Editing a nanobody against a bacterial type-4 uracil-DNA glycosylase

Target glycosylase: MPRENDLTPVFEGYLSTLRFLREMGIETLPLPKESPMPIHDEPVPSEPEPREERRDPALLLKELEEGLVNCTRCKLAKGRNKLVFGEGNPDADLMFVGEGPGRDEDIQGRPFVGRAGQLLTRIINAMKMKRSDVYIANIVKCRPPNNRNPEPDEVLACKPFLMKQIEIIRPRVICALGSVAFQNLMETKASISKFRGTLYPWRDEIFIIPTFHPAFLLRNPKKKREVWEDMQKIMAFLSKGGV

Starting nanobody: QVQLQESGGGLVQAGGSLRLSCAASGNINDNTYFGWYRQAPGKERELVASIINGELTKYADSVKGRFTISRDNAKNTVYLQMNSLKPEDTAVYYCAAQVITGGIVANSGVSGMDYWGQGTQVTVSS

Co-folded model of the target and the binder:
């Protein structure tokens, strides 16, 4: 009896995880694996490449972010608390791109940290990845008033910075989260419902897969299974280069 | 098998318009990738425009705002409406198709296309 009150947050966290797995259609729980030889976590010292090209994506992203600290290129700057640049692995094979910051993101200066962002994190974890293994960004980097969709002039002003992030990171796959991200990356008015779940070539070597936005999944739990199917396609595509 | 036949090419003055048609037959569905490609003398064949499922379109930068790709599913015909034509648009235009498998569109380059039409000449005079 007293034990239940002391463990309520842990027990509710466990139940929330089980509900998430059931709603996503995940039949096996991926357990953490212990490795006594974690060589892959050590950063490899950067040496000049003996070939034609050198790059430091972490430094390039930092320089880009520093150039945006006081950005006023569009009217969204007036209402933002913090600019939400994006975050994650500078060499990620997988990027997630959403619409723009919500309330929690604007306060924290980080992408996808509210309720929808927590669902995205659980999806990434179900893919056996951490947020630090991927890169997460948005079409616009400042919160629109009342969370409205970004307007065309706001996208025109801000999207070039997302394009620079993509050029620096060179992902293999971009997962477009929701209609705004899909339509602006693919330059289309097409319905995301019709095109979700297929990997489309976007630039020579980068593919885009559209899927439902996590905020939509919060209101439409039955759609979570479709999103998990899309994540499995991403995982399968990324593993083709592995042995 | 898919068979593709282009028509509508010809000679036109700069600033004019042409509409190319690609009649498609065989094992095609709403998700078949169709593209218009062109090859000018001495140049490599390049993508001009593509369409999936009648809606998801892509255009080369050089033709955006001037060219429109569309598909009539009832007639299994893909169109390329070419407006504000320039002498630089002079080329042989090819219709091409790709079978989409496994939920992955292959790359949109020439090597990714499974089927090709015979081509139709478009000549834009100054």

The site joined a helix bearing target Lys194 and Phe195 to the stretch from Leu199 to Pro201. The nanobody's CDR2 covered the helix and Tyr200, while Gly103 and Val105 in CDR3 made backbone-to-backbone hydrogen bonds with Leu199. Numbering is sequential along each chain, not by an antibody scheme, and every residue above 126 is the target's. All structures and binding changes came from computational prediction, not measurement. Each variant was built on the incumbent, the best design so far.

The first edit, Ser108Tyr, replaced a CDR3 serine that only grazed target Pro201. Predicted binding was stronger than that of the starting design, and the edit was kept. The tyrosine lay against Pro201 and hydrogen-bonded to its backbone. Aromatic rings stack well on proline, which probably helped.

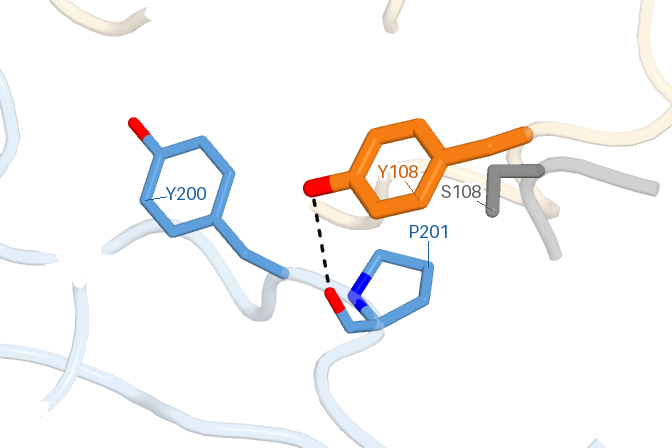
Ser108Tyr beside target Tyr200 and Pro201, with the old side chain gray, the new one orange and target residues blue. Throughout, dashed lines are the polar contacts of just the one model drawn; some don't hold up in repeat predictions, and the text doesn't count them.

Asn31Tyr/Tyr33Pro changed CDR1, where Asn31 brushed target Lys194 and Tyr33 had no stable contact. In the model, this variant engaged the target more strongly than the incumbent did, and both edits were carried forward. Tyr31 rested on Lys194 and hydrogen-bonded to its backbone, although Tyr108 lost its hydrogen bond. The new contacts offered a plausible explanation, but proline may also have stiffened the loop, and neither edit was tested alone.

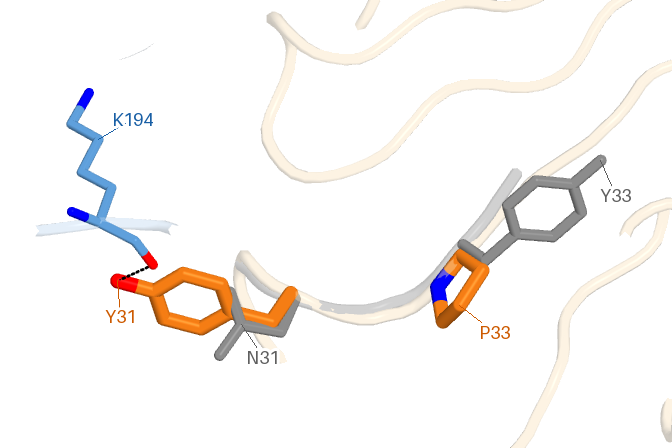
Asn31Tyr/Tyr33Pro with target Lys194.

In Ile52Val/Lys58Arg/Tyr108Ser, the outgoing isoleucine had touched target Phe195 and Tyr200, the lysine had skimmed Pro201 and Trp202, and the tyrosine had covered Pro201. Calculations indicated that these edits strongly disfavored complex formation, so they were dropped. Val52 missed Tyr200, Ser108 held no steady contact, Arg58 stayed peripheral, and Tyr31 no longer packed against Lys194. The combined loss of packing was the likely cause.

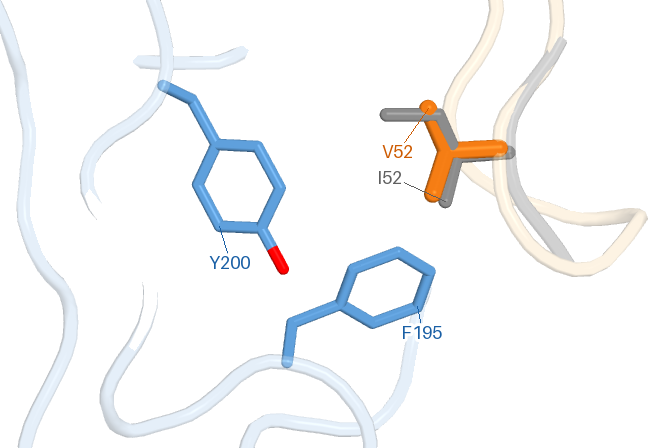
Ile52Val with target Phe195 and Tyr200.

Ile104Phe enlarged a CDR3 residue that leaned on target Leu199. According to the structural model, it decreased binding, and isoleucine stayed. The ring reached Phe207 and Phe237 as well as Leu199, so the contacts alone did not explain the result. A rigid ring may have fitted this hydrophobic patch less comfortably than an aliphatic chain.

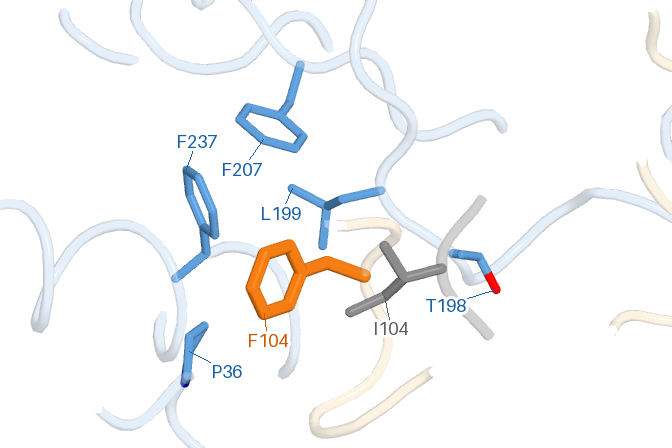
Ile104Phe with target residues including Leu199, Phe207 and Phe237.

Asn53Trp replaced a CDR2 asparagine lying against target Phe195. This variant's computed binding was weaker than the incumbent's, and it was set aside. Tryptophan touched both Lys194 and Phe195, but Tyr31 lost its packing against Lys194, suggesting that the two large side chains competed for space.

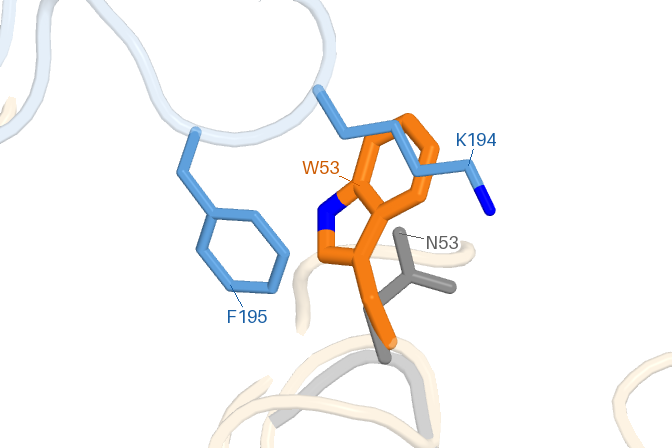
Asn53Trp with target Lys194 and Phe195.

Asn53Gly removed the same side chain from beside Phe195. The variant was predicted to engage the target more strongly, and became the incumbent. The glycine backbone hydrogen-bonded to Lys194, and Ile104 gained contact with target Phe207 and Phe237. A small, flexible residue here may have let both loops settle closer.

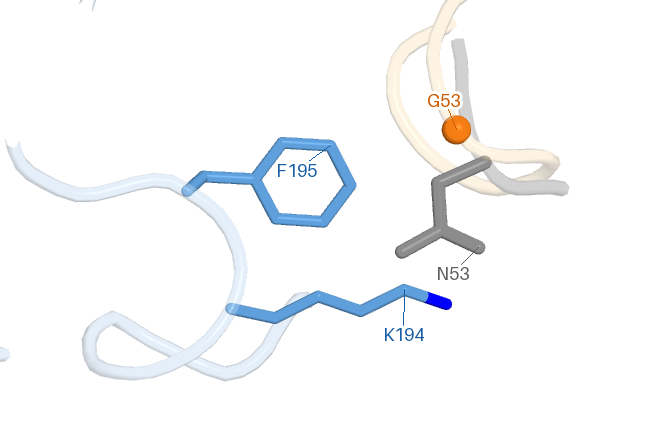
Asn53Gly with target Lys194 and Phe195.

Next came Gly54Glu/Ile104Leu/Ala106Arg. Gly54 had no stable contact, Ile104 sat among target Leu199, Phe207 and Phe237, and Ala106 grazed Pro201 and Phe207. Calculations indicated that the combination favored complex formation, and all three edits were kept. Each new residue repeated its predecessor's contact pattern, while target Lys194 lost its hydrogen bond from Gly53 and its salt bridge with the binder's Glu55. The contacts did not account for the gain, and no single edit could be credited.

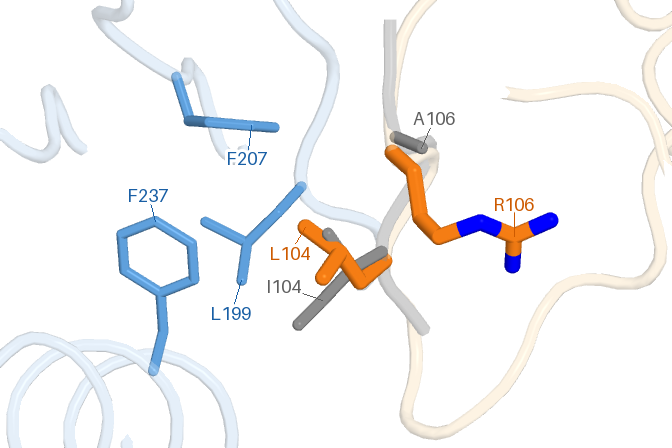
Ile104Leu/Ala106Arg with target Leu199, Phe207 and Phe237.

Glu55Phe/Leu104Met/Tyr108Phe altered three interface residues. Glu55 had touched target Ala190 and Phe195, its backbone hydrogen-bonding to Thr188. Leu104 had occupied the Leu199 patch, and Tyr108 had lain on Pro201 with its hydrogen bond restored. In the structural model, the edits decreased binding, and none was retained. Phe55 met Met186, Thr188 and Phe195 without the hydrogen bond, Met104 kept the patch, and Phe108 left Pro201. New contacts appeared, including a salt bridge from binder Asp30 to Lys194, but Ile52 and Leu56 both came off Phe195. The shifted pose apparently gave up more than it gained.

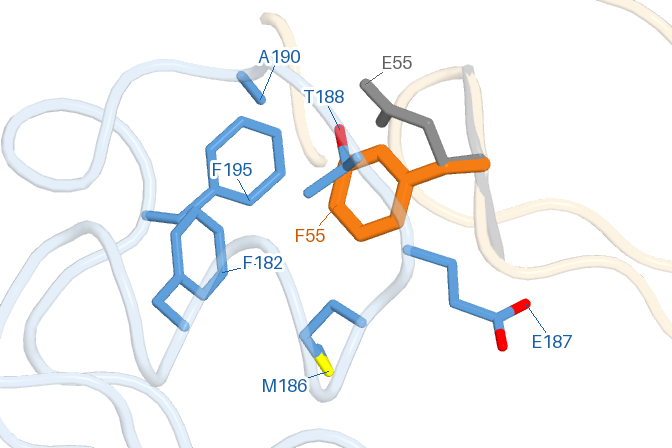
Glu55Phe with target residues including Met186, Thr188, Ala190 and Phe195, the old binder overlaid on the new pose.

Gly53Met added a side chain where glycine scarcely reached target Phe195. Binding was predicted to be weaker than the incumbent's, so glycine remained. Methionine covered Lys194 and Phe195, while Tyr31 lost its contact with Phe195. As with tryptophan, bulk at position 53 seemed to come at Tyr31's expense.

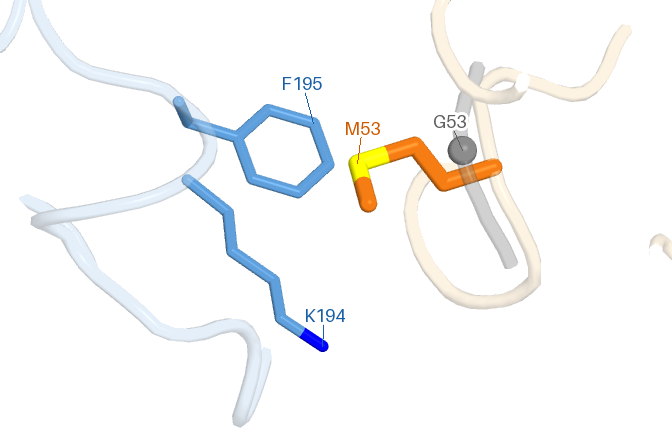
Gly53Met with target Lys194 and Phe195.

Arg106Gly/Asn107Asp changed two CDR3 residues that lightly touched target Pro201, the arginine also brushing Phe207. The modelled variant engaged the target far less strongly than the incumbent did, and was discarded. Both new residues only grazed Pro201. Lys58 gained a hydrogen bond to the backbone of target Trp202, but Tyr108 lost its own to Pro201. These modest changes hardly explained so large a drop, though a looser loop or more negative charge may have contributed.

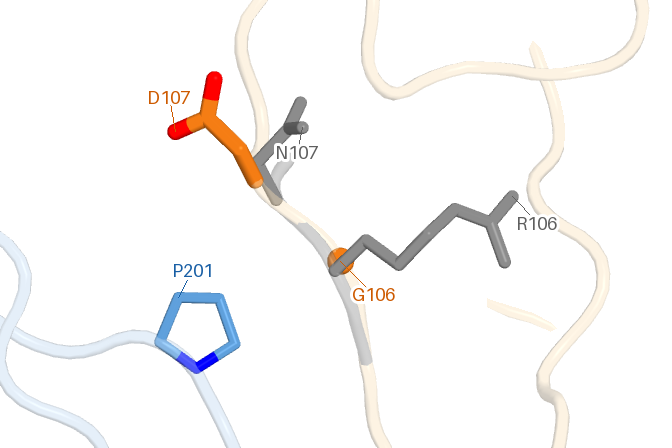
Arg106Gly/Asn107Asp with target Pro201.

Ile52Val then appeared alone, shortening the residue that spanned target Phe195 and Tyr200. Calculations indicated that it was roughly neutral toward complex formation, and the incumbent stood. Valine kept Phe195 but not Tyr200, and Tyr108 lost its hydrogen bond. This suggested that the earlier drop with Ile52Val/Lys58Arg/Tyr108Ser owed more to the other edits, although the background had since changed.

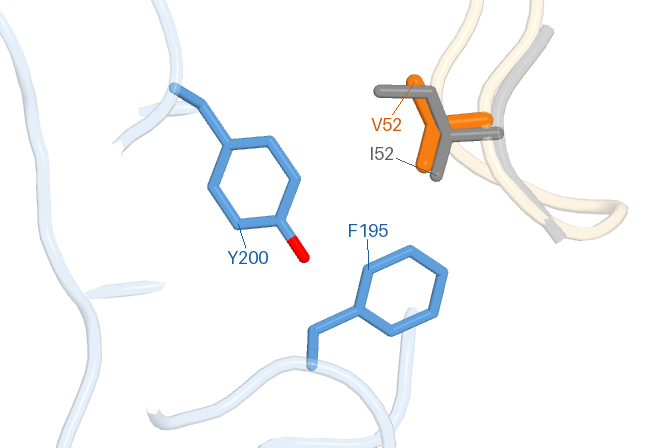
Ile52Val with target Phe195 and Tyr200.

Glu55Ile/Arg106His replaced the glutamate beside target Thr188, Ala190 and Phe195 and the arginine skimming Pro201 and Phe207. According to the model, the pair greatly decreased binding, and it was not kept. Ile55 touched Lys189, Ala190 and Phe195 but lacked the backbone hydrogen bond to Thr188, while His106 remained marginal. Losing that bond or the arginine's charge could have mattered, but the effects were not separated.

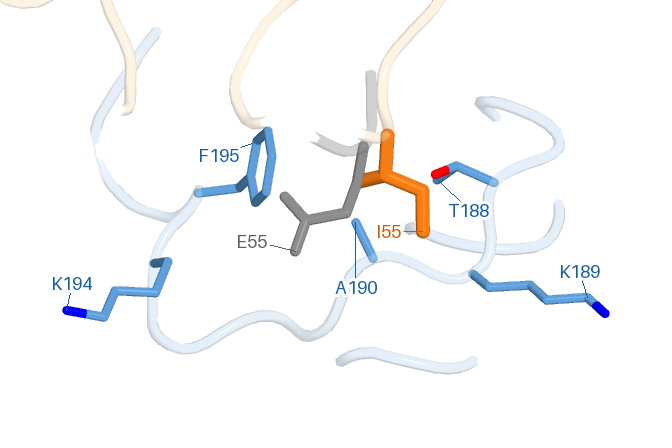
Glu55Ile with target Thr188, Lys189, Ala190, Lys194 and Phe195.

In Leu56Val/Ile100Tyr/Leu104Ile, the outgoing Leu56 had bridged target Met186, Thr188, Phe195 and Tyr200, Ile100 had just reached Thr198, and Leu104 had filled the Leu199 patch. Computed binding was far weaker than that of the incumbent, which stayed. Val56 lost Met186 and Tyr200, whereas Tyr100 gained packing and a hydrogen bond with Thr198, and Ile104 kept the patch. Shortening residue 56 was a plausible cause, though no variant isolated it.

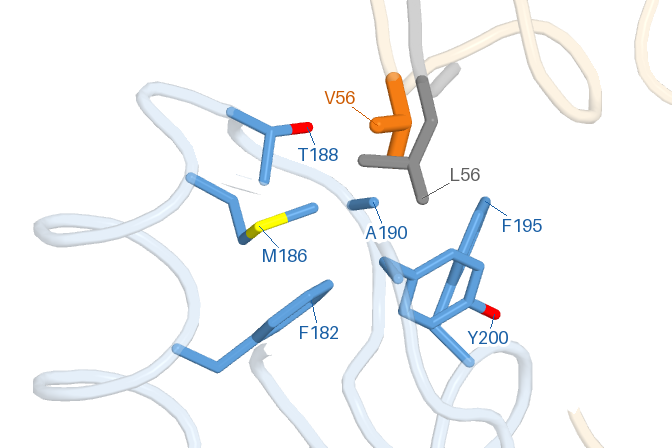
Leu56Val with target residues including Met186, Thr188, Phe195 and Tyr200.

Leu104Met, on its own, replaced the leucine among target Leu199, Phe207 and Phe237. The variant was predicted to engage the target about as strongly as the incumbent did, and leucine was retained. Methionine touched the same residues, suggesting that the patch accepted flexible hydrophobic chains of similar size.

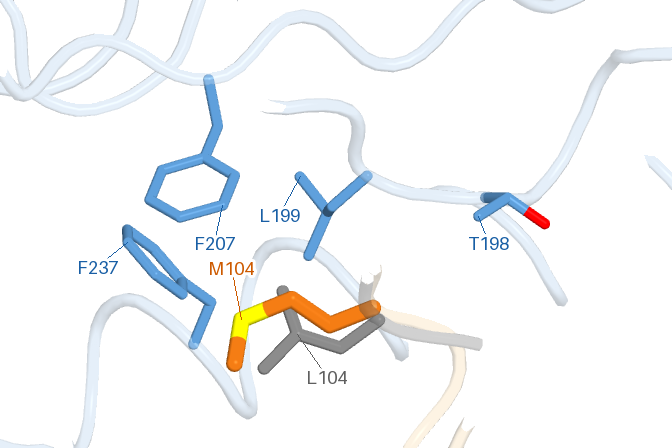
Leu104Met with target Thr198, Leu199, Phe207 and Phe237, the old binder overlaid on the new pose.

The best design overall carried Asn31Tyr/Tyr33Pro/Asn53Gly/Gly54Glu/Ile104Leu/Ala106Arg/Ser108Tyr. Its predicted binding was far stronger than that of the starting nanobody, and its interface was modelled with confidence.

Final nanobody: QVQLQESGGGLVQAGGSLRLSCAASGNINDYTPFGWYRQAPGKERELVASIIGEELTKYADSVKGRFTISRDNAKNTVYLQMNSLKPEDTAVYYCAAQVITGGLVRNYGVSGMDYWGQGTQVTVSS

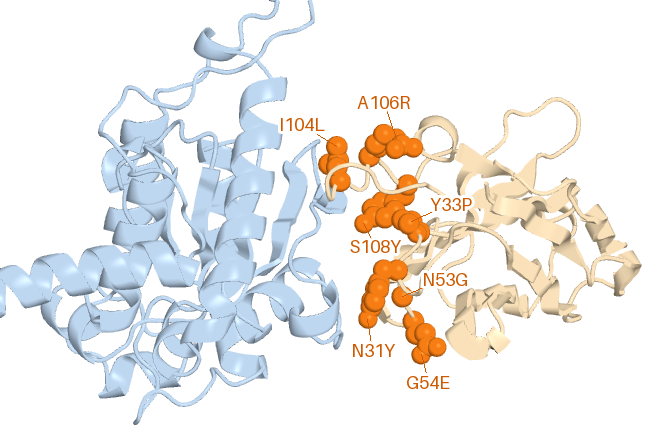
The final complex, with the target pale blue, the binder pale orange and side chains that differ from the start as orange spheres.

Against this target, the predictions favored hydrophobic packing around the backbone pairing of binder Gly103 and Val105 with target Leu199. Binder Leu56 and Ile52 covered Phe195 and Tyr200, with valine tolerated at 52, and leucine or methionine at 104 suited the patch of Leu199, Phe207 and Phe237. The favored designs also placed tyrosines at 31, against Lys194 and Phe195, and at 108, against Pro201. They had glycine at 53 and kept Glu55 with its backbone bond to Thr188.

The predictions disfavored bulk at 53 and phenylalanine at 104, even though both added contacts. Less certainly, because the edits came in groups, they also disfavored shortening Leu56 or replacing Glu55, Arg106 or Tyr108.